The target was a CBS domain-containing protein from Clostridium.

Target sequence: MLCDIMNTHVIVLNPKDSIKKALNLMNENNINGAPVADEEGNLIGMIVKADIYRFLMEEGHYDTCPVEWVMTKEVFTASEEEDVISIAKKILDKDIIAMPIVDSSKKLLGIVSVEDILKSLIYKLK

Starting binder sequence: SRLRRNLANFARGLYKEIAAFSGGRLERKSAGEAAFKFLSKKYGDNKEEVEVFFEILSKVMEAAFELSGKDVLTEDEYAKYYVEYFMSQ

Structure prediction before any mutation:
Amino acid sequence: MLCDIMNTHVIVLNPKDSIKKALNLMNENNINGAPVADEEGNLIGMIVKADIYRFLMEEGHYDTCPVEWVMTKEVFTASEEEDVISIAKKILDKDIIAMPIVDSSKKLLGIVSVEDILKSLIYKLK
Amino acid sequence: SRLRRNLANFARGLYKEIAAFSGGRLERKSAGEAAFKFLSKKYGDNKEEVEVFFEILSKVMEAAFELSGKDVLTEDEYAKYYVEYFMSQ
């Protein structure tokens, strides 16, 4: 079941958070990326460490810059009604490593990663 | 770090499960067959699940072979390159 592999305790960033704060939160919580949501909980972006590091390698780019300058705004998502196979197919088709799960109003419910899918292989969900 | 350790531990478990179908080692030429046998055992008759998970698992294993430049990986080597792959994403 999707609810068995979906991480619902998601660290969520605000678009105005600094990328320094984003990196600190990712390190503290042992994650490689995080969704970005507005004050109402609507998903508006996705940010991963690799994008932050690429951003910081350019002159004039600082870790005080807001997450919204670095985040991917065209986020591929799945609905809570999709199963693991449907999500895995989307991950393969889009060549991404994690997919936010949203409700019909685009509110963020959780996230499923390639690692979560691989874990479901080993531990076979009930 | 804790993130790296958790990734490595999972990779070692995955290696053991797959390598059990190829004589205890992960070899580039036979890794796909070993992975297919592993998935077939776990998912039985569900062809779609086997095929989709096979593609995901194959992608991750191939990344490890490419990063290593090797055609045979030990458990330690697989864990190292599995971590490297996910840390680069």

All structures and outcomes reported here came from predictions of the interface, and none reflects a measured affinity.

The replacement L14G, in helix 1 of the binder, ranked lower than the starting design, which served as the baseline. Leucine had rested against target I122, whereas glycine, having no side chain, hardly reached it. The loss of this hydrophobic contact was a likely cause, and the flexibility of glycine may also have loosened the helix.

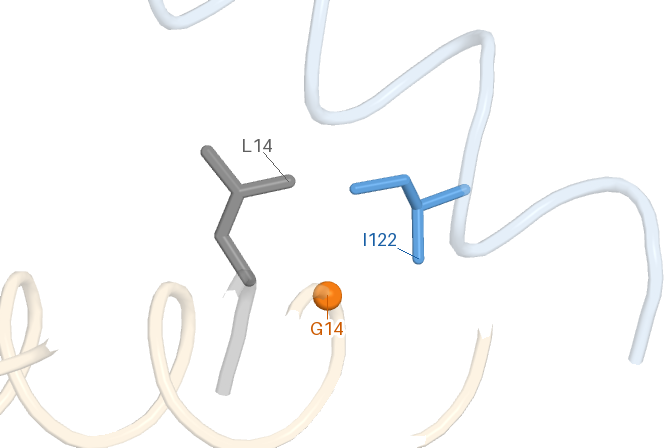
L14G beside target I122, with the old side chain in gray, the new residue in orange and target residues in blue. The close-ups each come from a single predicted structure, whose polar contacts are dashed; the description keeps to bonds found in a majority of the models.

In helix 3, E49L was predicted to be harmless, though it offered no advantage and was not kept. Both glutamate and leucine lay against target I85, so the charge appeared dispensable. Elsewhere, binder L7 came into contact with target E115, while binder F53 lost its contact with I85.

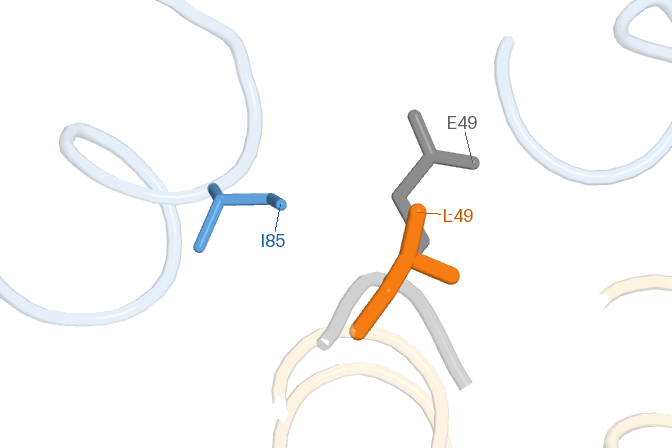
Close-up of E49L with target I85.

A design carrying V52E, in the same helix, ranked far lower than the baseline. Valine had sat among target I85, A88 and K89, but the glutamate variant could not be placed reliably on the target, leaving its contacts unknown. Burying a carboxylate against this largely nonpolar patch probably cost more than the nearby lysine could repay.

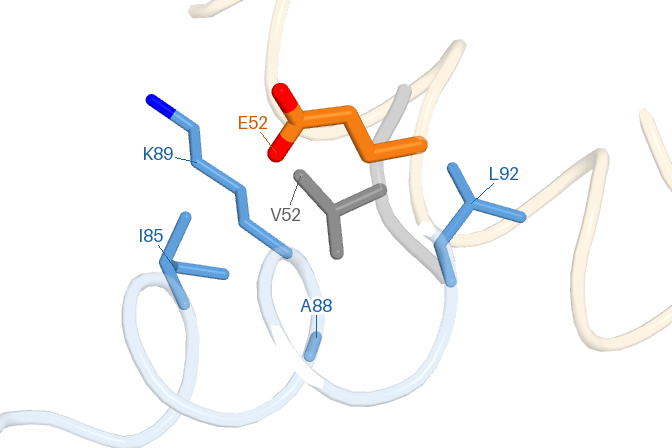
V52E shown with target I85, A88, K89 and L92.

Methionine at that position, V52M, was predicted to be harmful. The longer side chain kept target I85 and A88 but exchanged K89 for I117, and new contacts from binder L7 to target E115 and from binder K42 to target L125 did not compensate. Together, the two replacements suggested that position 52 suited a side chain that was compact as well as nonpolar.

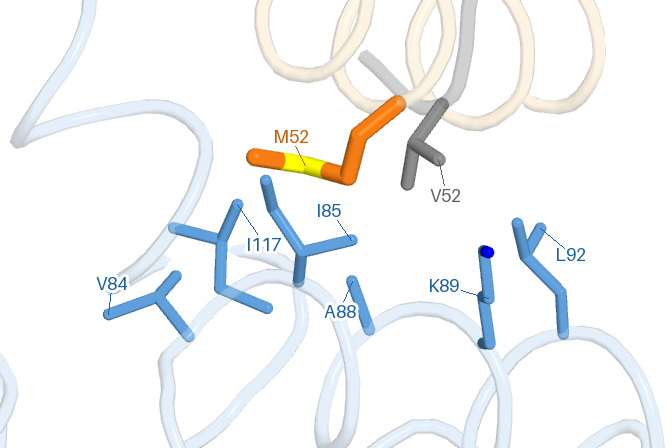
V52M among target V84, I85, A88, K89, L92 and I117.

The paired replacements R2L and L3T, at the start of helix 1, left the ranking essentially unchanged and were not adopted. Binder L3 had leaned on target N30 and R2 had grazed it, whereas neither new residue made a lasting contact. Binder F86 also lost its backbone hydrogen bond to target N32. These losses may have been offset as binder L7 and F86 met target E115 and binder V60 met target L118.

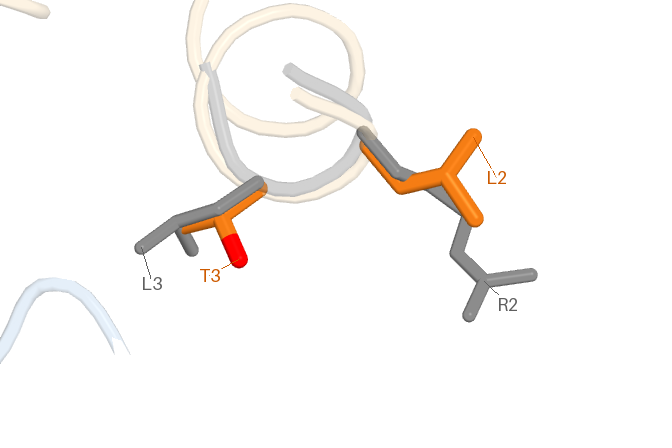
R2L and L3T, with the old binder superimposed on the new pose and no target residue near enough to be drawn.

Combining F10Y in helix 1 with Q89F at the C-terminus gave a design that ranked lower. F10 had contacted target L118, K119, I122 and Y123; tyrosine kept K119 and Y123 but traded the two aliphatic partners for E115. F89 lay on target I97, as glutamine had. A poor fit of the added hydroxyl at position 10 was a plausible cause, but the effects of the two replacements could not be separated.

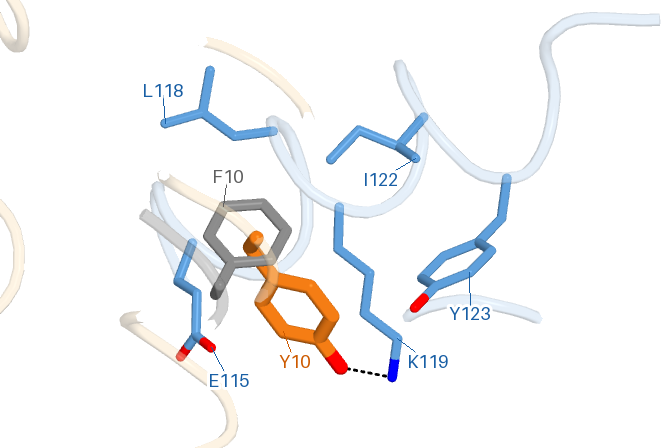
F10Y with target E115, L118, K119, I122 and Y123.

Q89L, tested alone, ranked level with the baseline. The terminal leucine preserved the contact with target I97 and added a backbone hydrogen bond to target N32, while other binder residues gained contacts with target E115 and L118. These additions brought no evident benefit, and glutamine was retained.

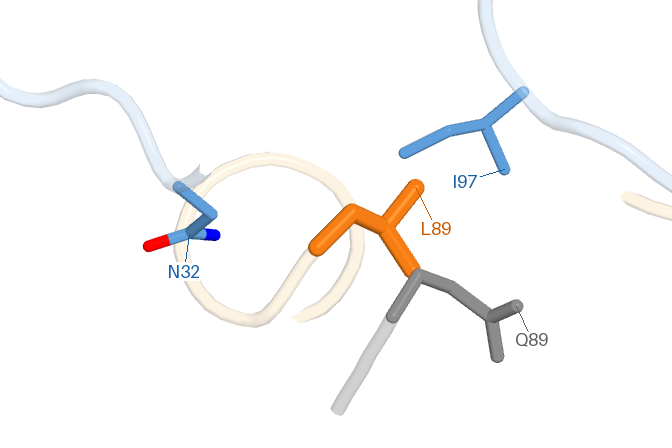
Q89L beside target N32 and I97.

Together, F38G in helix 2 and E49F in helix 3 were predicted to be very harmful. Binder F38 had covered target I122 and binder E49 had lain against target I85, but the new design found no dependable position on the target. Glycine may have removed important packing and weakened its helix, or the ring at position 49 may have been too bulky where leucine had fitted. Neither replacement was examined alone.

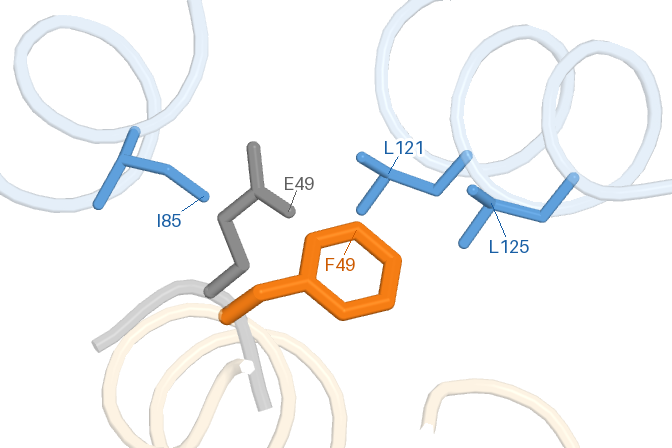
E49F with target I85, L121 and L125.

The helix 3 replacement V60M ranked lower. Valine had only skimmed target V114 and L118, and methionine skimmed L118 alone. Although binder K42 and L57 gained contacts, binder F86 lost both its packing against target V114 and its backbone hydrogen bond to target N32. The larger side chain may therefore have disturbed helix 4, which carried F86.

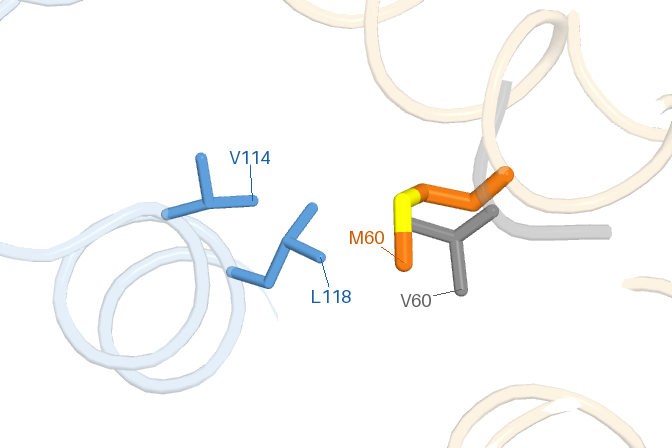
V60M near target V114 and L118.

L3R, in helix 1, was predicted to be helpful, and this design became the baseline. Where leucine had simply rested on target N30, arginine formed a hydrogen bond to that residue's backbone and a salt bridge with target E115. Its length and positive charge probably suited this polar edge, with which the shorter threonine had made no stable contact. Binder L7 also met target E115 and binder L57 and V60 met target L118, although binder F86 lost its backbone hydrogen bond to target N32.

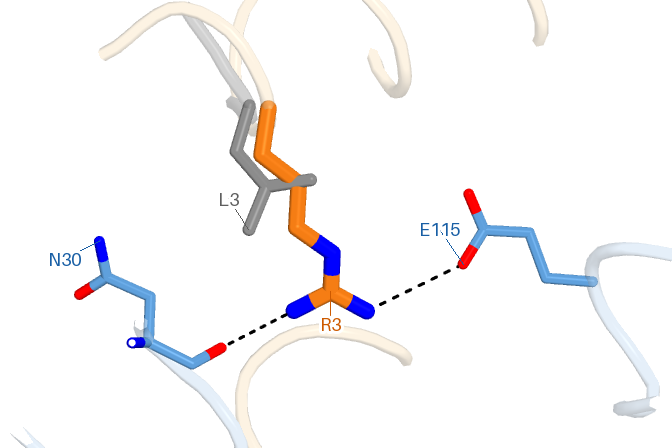
L3R with target N30 and E115, the old binder superimposed on the new pose.

A design combining F38W with E49L ranked higher, and both replacements were carried forward. In the baseline, F38 had contacted target L121; the broader tryptophan spanned both L121 and I122. Leucine at position 49 kept the contact with target I85, which binder F53 again lost. Since E49L alone had been neutral in the starting design, wider hydrophobic coverage by tryptophan was the likelier source of the gain.

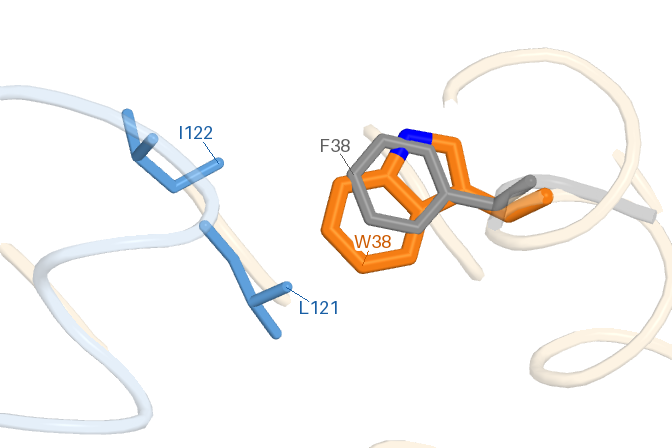
F38W against target L121 and I122.

In the middle of helix 3, I56L was predicted to be harmful. Isoleucine had contacted target A88, L92, I117 and L118, and leucine kept all but L118. The two side chains are alike in size and hydrophobicity, so the result suggested that this pocket between two target helices was sensitive to shape.

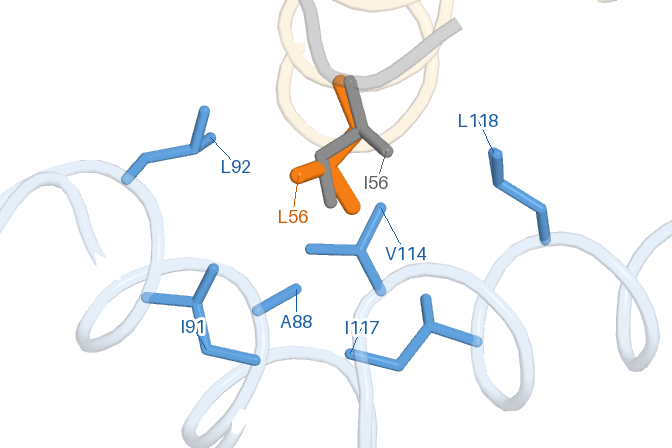
I56L among target A88, I91, L92, V114, I117 and L118.

The ranking scarcely moved with S88A, at the end of helix 4, and serine was kept. Both residues only brushed target N32, which suggested that the hydroxyl contributed little to the interface.

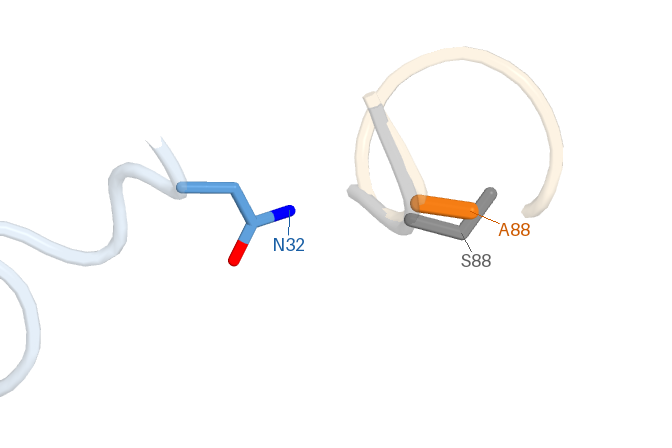
S88A near target N32.

I56M was predicted to be harmless, but did not displace the baseline. Methionine retained target A88, L92, I117 and L118 and also reached I91 and V114, while binder Y82 lost its contact with L118. The flexible, unbranched chain may have adapted to the pocket better than leucine had, though its additional contacts gave no net advantage over isoleucine.

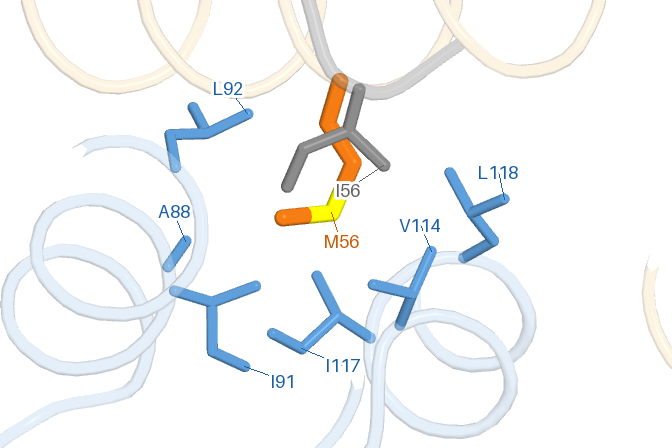
I56M with target A88, I91, L92, V114, I117 and L118.

With L7G in helix 1 and I56Q in helix 3, the design ranked far lower. Glutamine formed a hydrogen bond to the backbone of target A88 and kept L92, but lost I117 and L118. Glycine hardly reached target E115, on which leucine had rested. Binder R3 also lost its salt bridge, binder W38 left target I122, and binder Y82 shifted from target L118 to E115. A polar amide in a hydrophobic pocket and a loosened first helix could both have contributed.

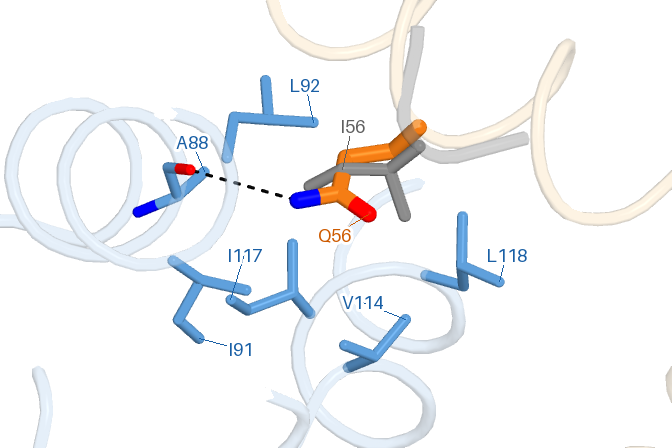
I56Q shown with target A88, I91, L92, V114, I117 and L118.

F10T, in helix 1, ranked higher and was adopted into the baseline. Phenylalanine had contacted target L118, K119, I122 and Y123, whereas threonine touched only K119. However, binder N9 gained a backbone hydrogen bond to target Y123 and binder L14 settled against target L121 and I122, while binder Y43 lost a hydrogen bond to the backbone of L121. The smaller residue may have let helix 1 sit more favorably on the target, which tyrosine would not have allowed.

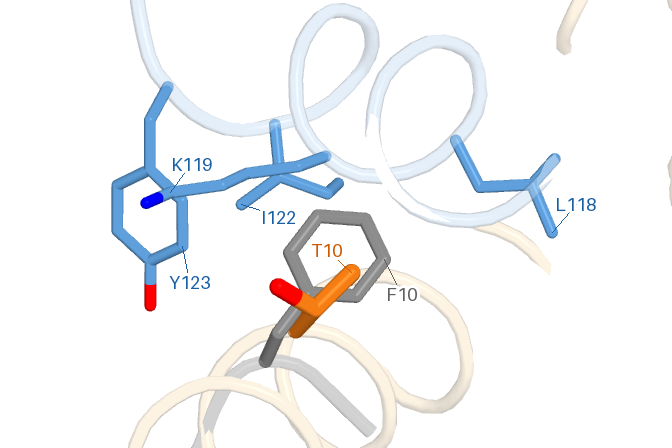
F10T with target L118, K119, I122 and Y123.

The helix 4 replacement S88Y was predicted to be harmless and was not retained. Despite its size, tyrosine only grazed target N32, as serine had, and binder F86 lost its contact with target I97 at no evident cost. As with alanine, the result pointed to a peripheral, tolerant position.

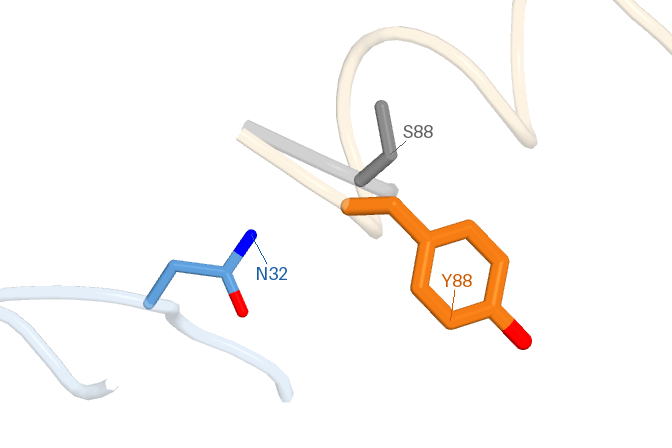
S88Y beside target N32.

N46Q, in the loop between helices 2 and 3, ranked about level with the baseline, which remained in place. Asparagine had made only marginal contact with target I85, and glutamine had no consistent partner, so there was probably little to gain or lose.

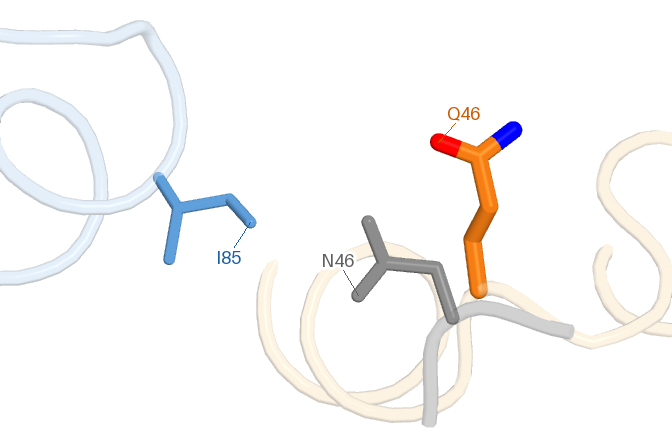
N46Q near target I85.

The best design overall carried L3R, F10T, F38W and E49L. It ranked far higher than the starting design, and its interface was predicted with confidence.

Final binder sequence: SRRRRNLANTARGLYKEIAAFSGGRLERKSAGEAAFKWLSKKYGDNKELVEVFFEILSKVMEAAFELSGKDVLTEDEYAKYYVEYFMSQ

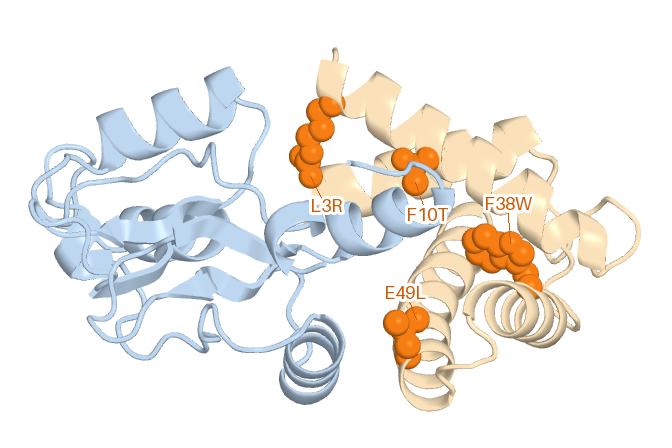
The final complex, with the target in pale blue, the binder in pale orange and the side chains that differ from the start as orange spheres.

Overall, the predictions favored a binder that covered the hydrophobic faces of two target helices, one bearing I85, A88 and L92 and the other I117, L118, L121 and I122. Binder helix 3 supplied the center, with a compact nonpolar valine at position 52, phenylalanine at 53, and isoleucine or methionine at 56. Binder L14 and a large aromatic residue at 38 covered target L121 and I122, while at position 10 a small threonine was preferred to a ring. Around this core, complementary charges paired binder R3 with target E115, E48 with K89, and K59 with D95, although only the first pairing was tested by replacement. Binder positions 46, 49, 88 and 89 tolerated the single replacements tried.

The predictions disfavored charge or extra length at position 52, leucine at 56, methionine at 60 and glycine at 14. Glycine at 7 or 38 and glutamine at 56 also appeared best avoided, though each was seen only alongside another replacement. Fit appeared to matter more than the number of target residues that a side chain touched.